# A minibinder against ribosomal protein uS10

The target was bacterial small ribosomal subunit protein uS10.

Target sequence: MMQQNIRIRLKAFDHRTLDLSAKEIVSTAKRTGATVIGPVPLPTRIEKFTVNRSPHVDKKSREQFEIRTFKRVLDIVQPTPQTVDALMKLDLSAGVDVQIQVLG

Starting binder: DEELESIRKTIIETIKELAEEGGKESVEEYAKQAEDVIDEIFDKRGGDKEERKEFKEELNKAVEEAKEYLD

Predicted starting complex, target first:
């Protein structure tokens, strides 16, 4: 295959920042002539932990916290050479983890 | 023609992967956007109406299979 489709996986702790970054990637790909399917949500990762709030421990001083990692995936279909170049130069917001996978 | 086959394979395989990795919401959203992309591709190419219909039917079949997997 001379051209290969691209899958982009995004994750962040802030769903607003995540969706904005996904939108920027989609816009960039479309502007360069590629076709995009997505972004679509993947299940949110939830991590829970317990901490004590005071120097002495009792039943009512414990708190539970959770950290949520939001995830999105999108596919870039029929990317052009301009698409790949533009994506490599793209600066995204801090706090968004981007994983690029070549399909096919 | 080889280009269209590559797109078809990508869409169908992604539906199957989303059924395993994601869930019903992921499959439905991807399929909705994929259907729009199919229309866009065939509008640009001036492709055969029957070929477009077959592509959409294959997509719908994959979505139904994915929903059965999730249920």
């Amino acid at each position: 295959m001379m051209q290969q489709n691209i899958r982009i996986r995004l994750k962040a702790f802030d769903h607003r920042t995540l969706d904005l970054s996904a939108k920027e990637i989609v816009s960039t790909a479309k502007r360069t002539g590629a076709t995009v399917i997505g972004p679509v949500p993947l299940p949110t990762r939830i991590e829970k932990f317990t901490v004590n709030r005071s120097p002495h421990v009792d039943k009512k001083s414990r708190e539970q916290f959770e950290i949520r990692t939001f995830k999105r995936v999108l596919d870039i279909v029929q990317p052009t050479p301009q698409t790949v170049d533009a994506l490599m130069k793209l600066d995204l917001s801090a706090g968004v983890d981007v994983q690029i996978q070549v399909l096919g | 023609d080889e280009e269209l086959e590559s797109i078809r394979k990508t869409i169908i395989e992604t539906i199957k992967e989303l059924a395993e990795e994601g869930g019903k919401e992921s499959v439905e959203e991807y399929a909705k956007q994929a259907e729009d992309v199919i229309d866009e591709i065939f509008d640009k190419r001036g492709g055969d109406k029957e070929e477009r219909k077959e592509f959409k039917e294959e997509l719908n079949k994959a979505v139904e299979e994915a929903k059965e997997y999730l249920d």

All structures and outcomes here were computed, and none was measured in an experiment.

## Around target I37 and V40

Step 1 made the substitution V37A in binder helix 2, where valine had rested against target T35 and I37. The predicted outcome was a gain of affinity, and the variant became the current lead. Alanine still touched target I37, while binder I41 now met target T35. The smaller side chain may have let the helix settle better against this strand.

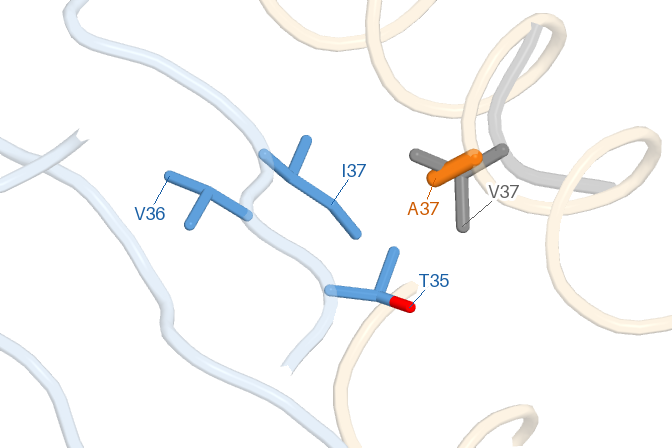
V37A beside target T35, V36 and I37, with the old side chain gray, the new one orange and target residues blue. Here and below, any dashes link polar atoms that lie close in one sampled model; the discussion ignores those that don't recur across predictions.

Step 2 combined L18K, E21A and S26A. Binder L18 had touched target V40, E21 had paired with target R9 and leaned on L42, and S26 had hydrogen-bonded to the backbone of target P41. Incorporating them was predicted to reduce affinity sharply. No reliable placement emerged; a charge beside a hydrophobic patch and lost polar contacts could both have contributed.

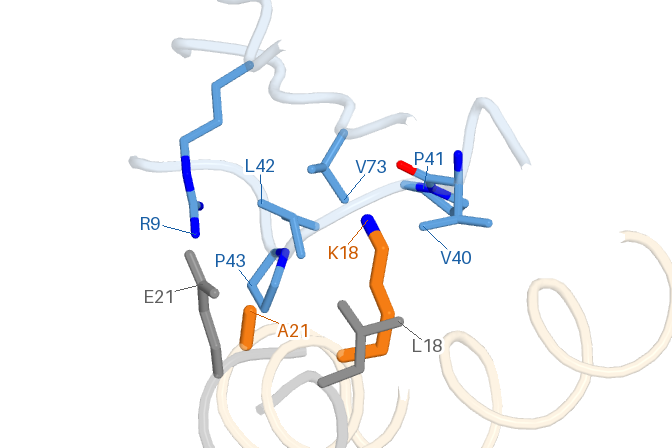
L18K and E21A laid onto the earlier pose, with target R9, V40, P41, L42, P43 and V73.

Step 3 paired E3D with Y30M. Binder E3, in helix 1, had hydrogen-bonded to target Q78, while Y30, in helix 2, had covered target I37, V40 and D75 and hydrogen-bonded to the aspartate. The expected effect was much weaker binding. The binder shifted, its D3 found no lasting partner, and methionine kept only the hydrophobic contacts. Either shortened reach or the missing phenol could have been responsible.

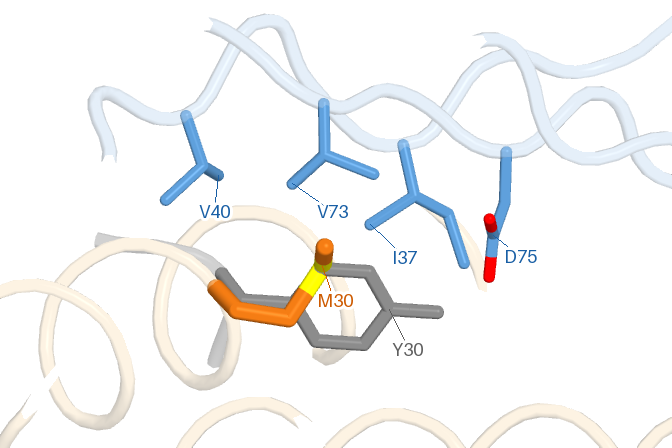
Y30M with target I37, V40, V73 and D75.

## The polar rim and the central tyrosine

Step 4 introduced S6R, E25D and Q33L. Binder S6 had hydrogen-bonded to target N5, E25 had grazed target P41, and Q33 had bonded to the backbone of target G38 and P39. The prediction flagged little change in affinity, so the current lead stayed. Arginine bonded to the backbone of target Q3, aspartate made no steady contact, and leucine lay on target G38 without hydrogen bonds. New packing by binder T10 and T14 may have offset the losses.

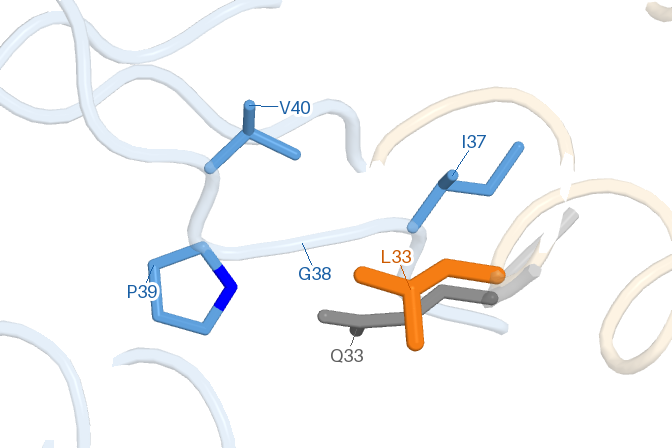
Q33L with target I37, G38, P39 and V40.

Step 5 tried E21T alone, replacing the helix 1 glutamate that met target R9 and L42. So edited, the binder was predicted to bind about as strongly, and the substitution was not kept. Threonine only brushed target P43, but binder E17 picked up a salt bridge to target R9, which probably compensated.

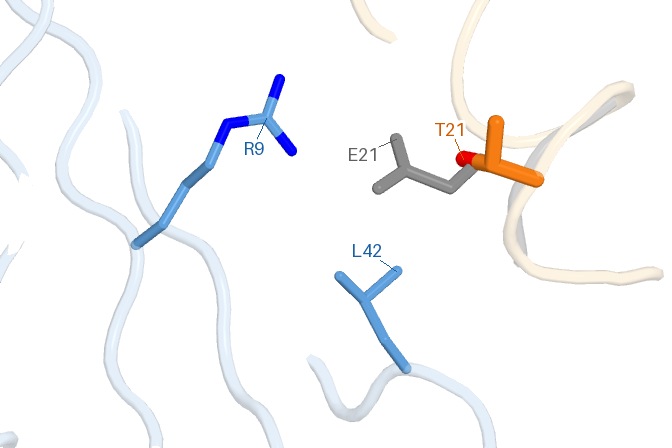
E21T with target R9 and L42.

Step 6 combined L18A, Y30N and K44Q. Binder L18 and Y30 had shared target V40, the tyrosine also reaching target I37 and D75, and K44 had hydrogen-bonded to target T35 and the G33 backbone. The computed consequence for complex formation was a large loss. The binder had no well-defined position, plausibly because alanine and asparagine offered too little hydrophobic surface, though no substitution was isolated.

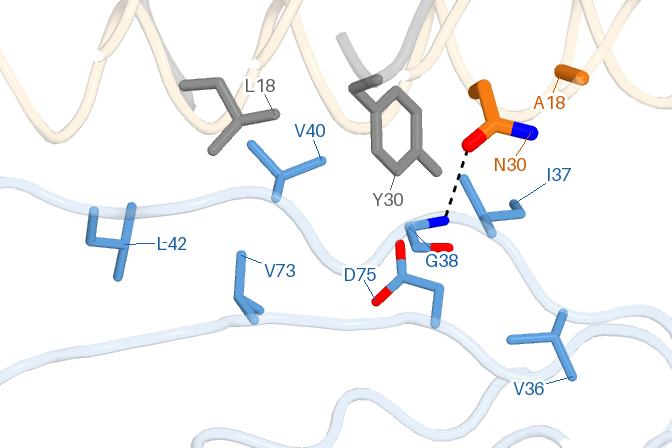
Y30N and L18A with target V36, I37, G38, V40, L42, V73 and D75.

## Helix 2 beside target T35 and Q78

Step 7 made K9R and I41V. Binder K9 had lacked a steady partner, and I41 had lain against target T35 and Q78. The predicted outcome was higher affinity, and both substitutions entered the current lead. Valine kept those contacts, the new arginine grazed target G104, and binder I7 and E40 gained packing on target V77 and T35, respectively. A subtly closer fit seemed plausible, but neither substitution could claim it alone.

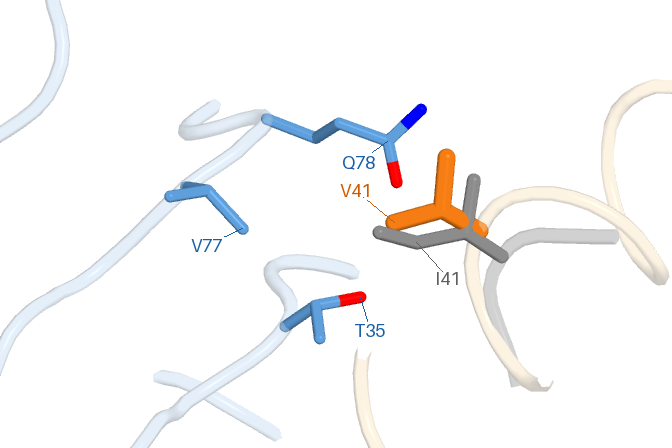
I41V with target T35, V77 and Q78.

Step 8 reversed two charges with E2R and K44E. Binder E2 had skimmed target M2, while K44 had bonded to target G33 and T35. Incorporating the pair was expected to reduce affinity greatly, and no convincing complex resulted. Glutamate cannot donate a hydrogen bond to a backbone carbonyl as lysine can, which may have mattered, although E2R could have contributed.

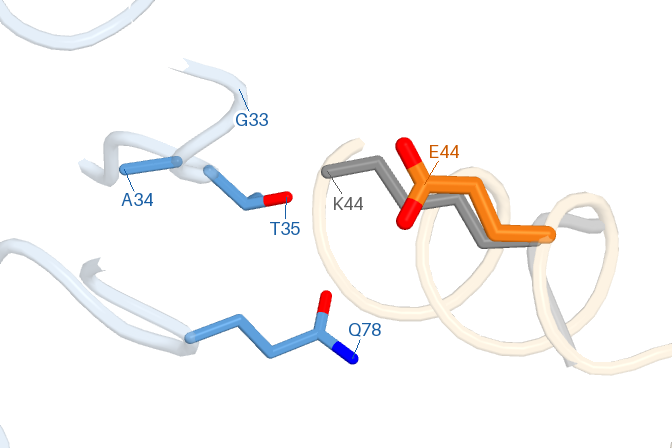
K44E laid onto the earlier pose, with target G33, A34, T35 and Q78.

Step 9 brought E40L, K44R and E51G. Binder E40 and K44 had both hydrogen-bonded to target T35, whereas E51, in helix 3, had no regular target contact. The modelled effect was far weaker binding. The binder sat differently, with leucine on target K23 and arginine against target V26, bonded to the V36 and G38 backbone but near the like charge of target K30. Lost bonds to target T35, or a helix loosened by glycine, might have prompted the move.

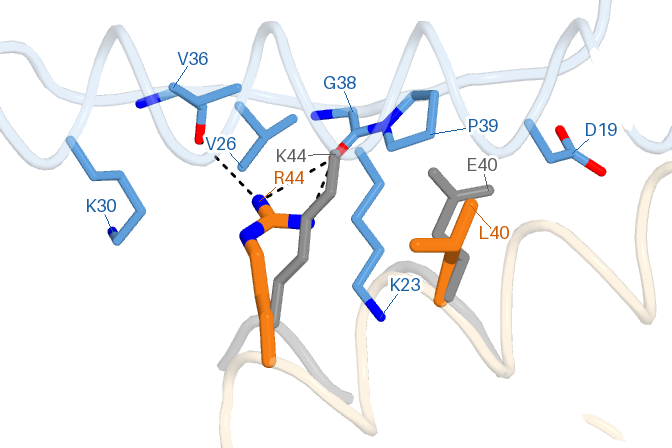
K44R and E40L, with the old binder laid onto the new pose, beside target D19, K23, V26, K30, V36, G38 and P39.

## The face formed by helices 1 and 2

Step 10 combined I11M, G22A and N60Q. Binder I11 had pressed on target I37, loop residue G22 had brushed target L42 and P43, and N60 had no stable partner. The prediction flagged a large affinity loss. With no trustworthy pose, contacts could not explain it; altered packing at position 11 and a less flexible loop were both candidates.

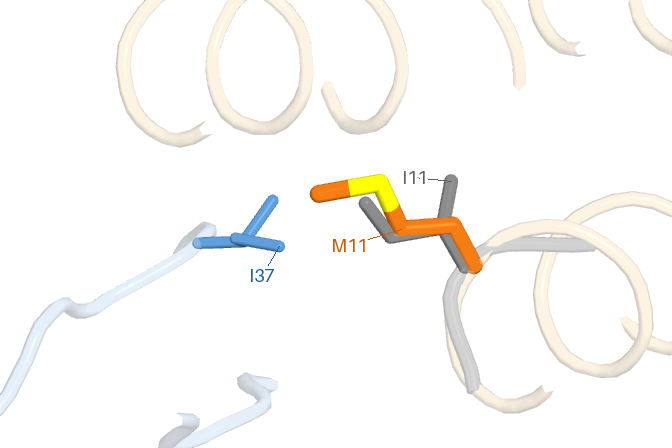
I11M laid onto the earlier pose, with target I37.

Step 11 made E3V, Q33S and K44R. The glutamate had hydrogen-bonded to target Q78, the glutamine to target G38 and P39, and the lysine to target G33 and T35. With these changes, the binder was predicted to bind less strongly. Valine touched target Q78 without bonding, serine kept the bond to target G38 but not P39, and arginine added one to target Q78. Binder L18 also left target V40, so the scattered losses apparently outweighed the gains.

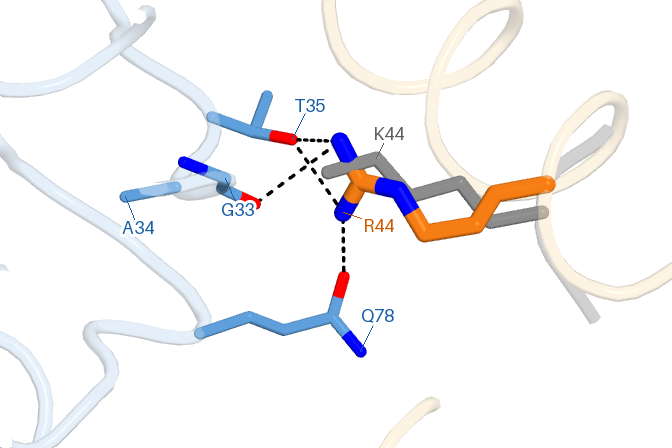
K44R with target G33, A34, T35 and Q78.

Step 12 joined S26N, Y30I and K44R. The serine had bonded to target P41, the tyrosine had spanned target I37, V40 and D75, and the lysine had held target G33 and T35. The computed consequence for binding was a large loss. Asparagine kept its backbone bond and arginine still reached target T35, but isoleucine touched only target V40, and the start of helix 1 lost contacts. Removing the tyrosine was the likeliest cause, though not isolated here.

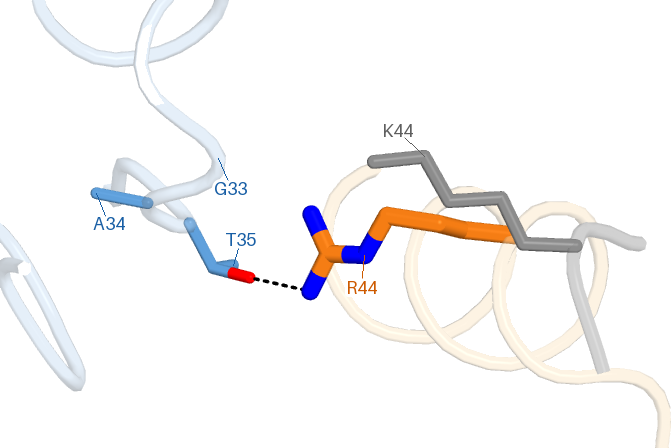
K44R, with the old binder laid onto the new pose, beside target G33, A34 and T35.

Step 13 changed helix 1 with I7F and L18N. The isoleucine had nestled against target V77 and Q78, and the leucine against target V40. The predicted outcome was a steep fall in affinity, with no dependable binding mode. The ring may have crowded its site, or asparagine may have been too polar for its hydrophobic neighbour.

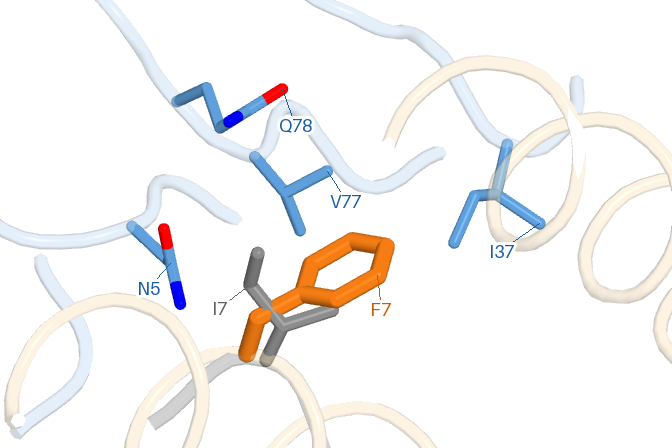
I7F laid onto the earlier pose, with target N5, I37, V77 and Q78.

Step 14 tested Y30V alone, at the tyrosine that bridged target I37, V40 and D75. Incorporating it was predicted to cut affinity severely. Valine reached only target V40, and binder A34 lost its contact with target I37. As with methionine, asparagine and isoleucine here, the replacement presumably could not provide both a broad surface and a far-reaching hydrogen bond.

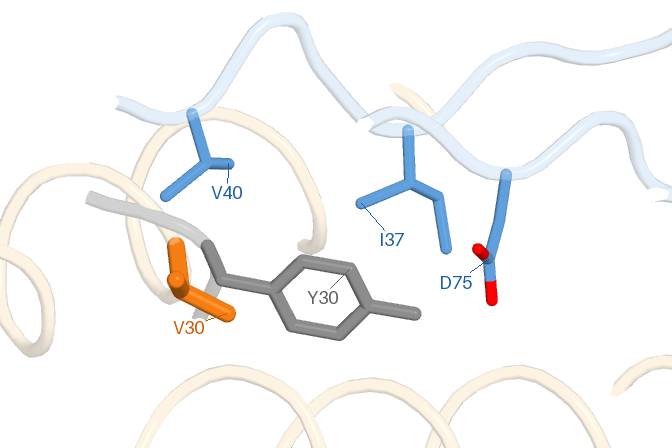
Y30V with target I37, V40 and D75.

Step 15 made E21K, at the glutamate that paired with target R9 and touched L42. The expected effect was much weaker binding, and the binder could not be placed with confidence. Since neutral threonine had been tolerated, repulsion from target R9 was a better explanation than the lost salt bridge alone.

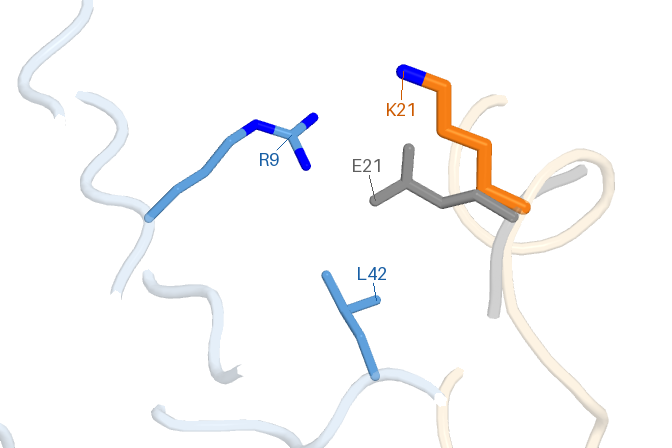
E21K laid onto the earlier pose, with target R9 and L42.

Step 16 introduced I11Y and A34Y, at positions that met target I37 from helices 1 and 2. The calculation flagged a large drop in affinity. Binder Y34 still touched target I37, but Y11 had no settled contact, and helix 1 lost interactions with target N5, D75 and Q78. Two rings were probably too bulky for this space.

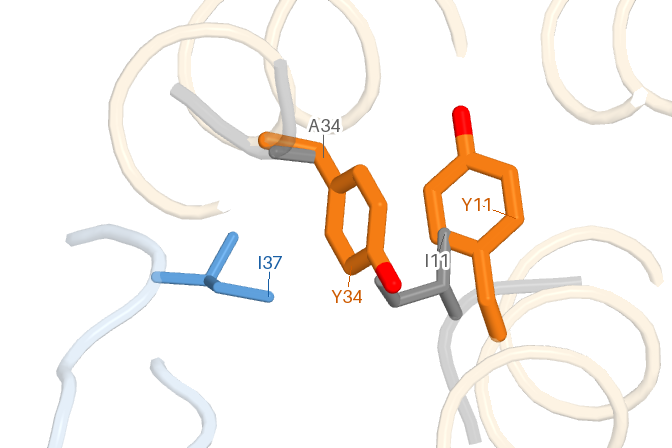
A34Y and I11Y with target I37.

## The binder loop and the flanks of helix 2

Step 17 combined G23T, K44R and L59V. Neither binder G23, in the loop, nor L59, in helix 3, had steadily touched the target; K44 had bonded to target G33 and T35. So edited, the binder was predicted to bind more strongly, and it became the current lead. Threonine lay against target P43, and arginine bonded to target T35 and Q78. Either contact might have helped, but K44R had also appeared in poorer variants, and L59V could have acted indirectly.

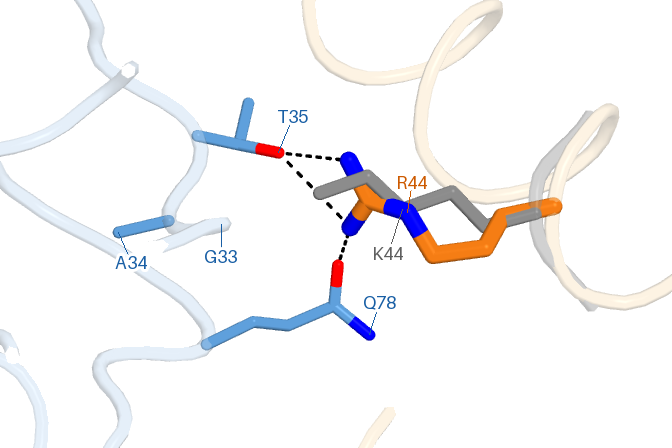
K44R with target G33, A34, T35 and Q78.

Step 18 made E29S, where glutamate had leaned on target V40. The computed consequence for complex formation was essentially no difference, and the current lead was retained. Serine still touched target V40, suggesting that this contact needed neither length nor charge.

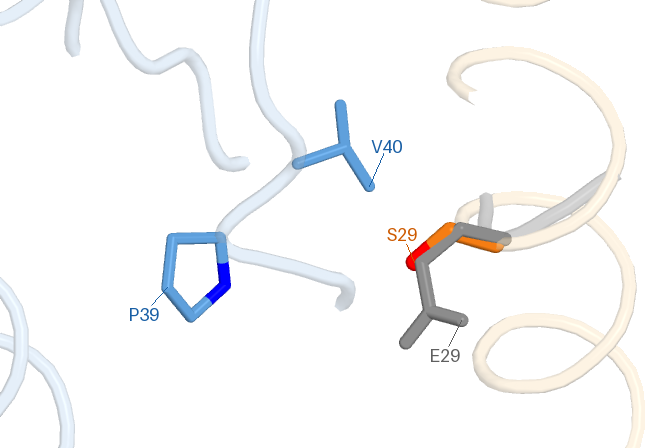
E29S with target P39 and V40.

Step 19 tried V41I, restoring the original residue where valine now touched target Q78. The predicted outcome was about the same affinity, so valine stayed. Isoleucine reached target T35 as well, while binder E40 lost its hydrogen bond there. The extra methyl group seemed to matter little, which cautioned against crediting I41V alone for step 7.

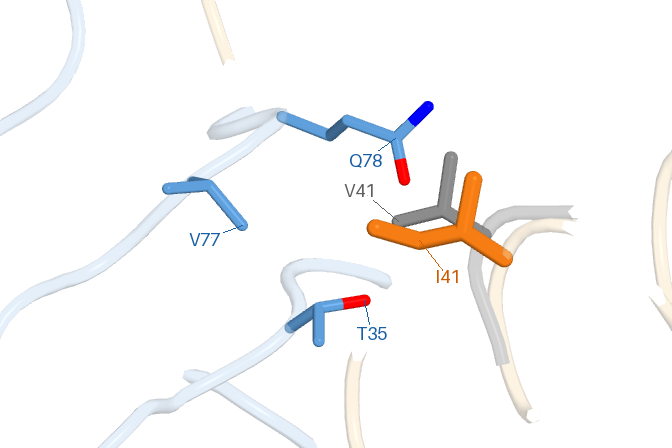
V41I with target T35, V77 and Q78.

## What uS10 wants from a binder

The best design came from step 17 and carried K9R, G23T, V37A, I41V, K44R and L59V. Its interface was confidently modelled, and its predicted binding was far better than that of the starting design.

Final binder: DEELESIRRTIIETIKELAEEGTKESVEEYAKQAEDAIDEVFDRRGGDKEERKEFKEEVNKAVEEAKEYLD

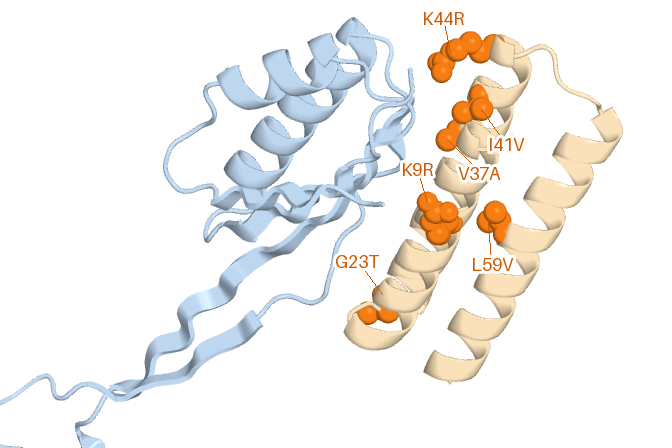
The final complex, with the target pale blue, the binder pale orange and side chains that differ from the start as orange spheres.

The predictions favored two helices lying across target I37 and V40, with binder Y30 covering both and hydrogen-bonding to target D75. Around it, they favored aliphatic residues at binder positions 7, 11 and 18 and alanines at 34 and 37, although among these only position 37 was tested alone.

At the rim, the favored design set binder E17 and E21 against target arginines, while binder S6, T10, T14, S26 and Q33 supplied hydrogen bonds. Lysine or arginine suited binder position 44, beside target T35, and threonine at 23 reached target P43. Binder position 29 accepted glutamate or serine, and 41 accepted valine or isoleucine.

The predictions argued most clearly against replacing binder Y30 or putting a positive charge at 21. On the weaker evidence of combined substitutions, they also disfavored paired aromatics at 11 and 34, small or polar residues at 18, and an acid at 44.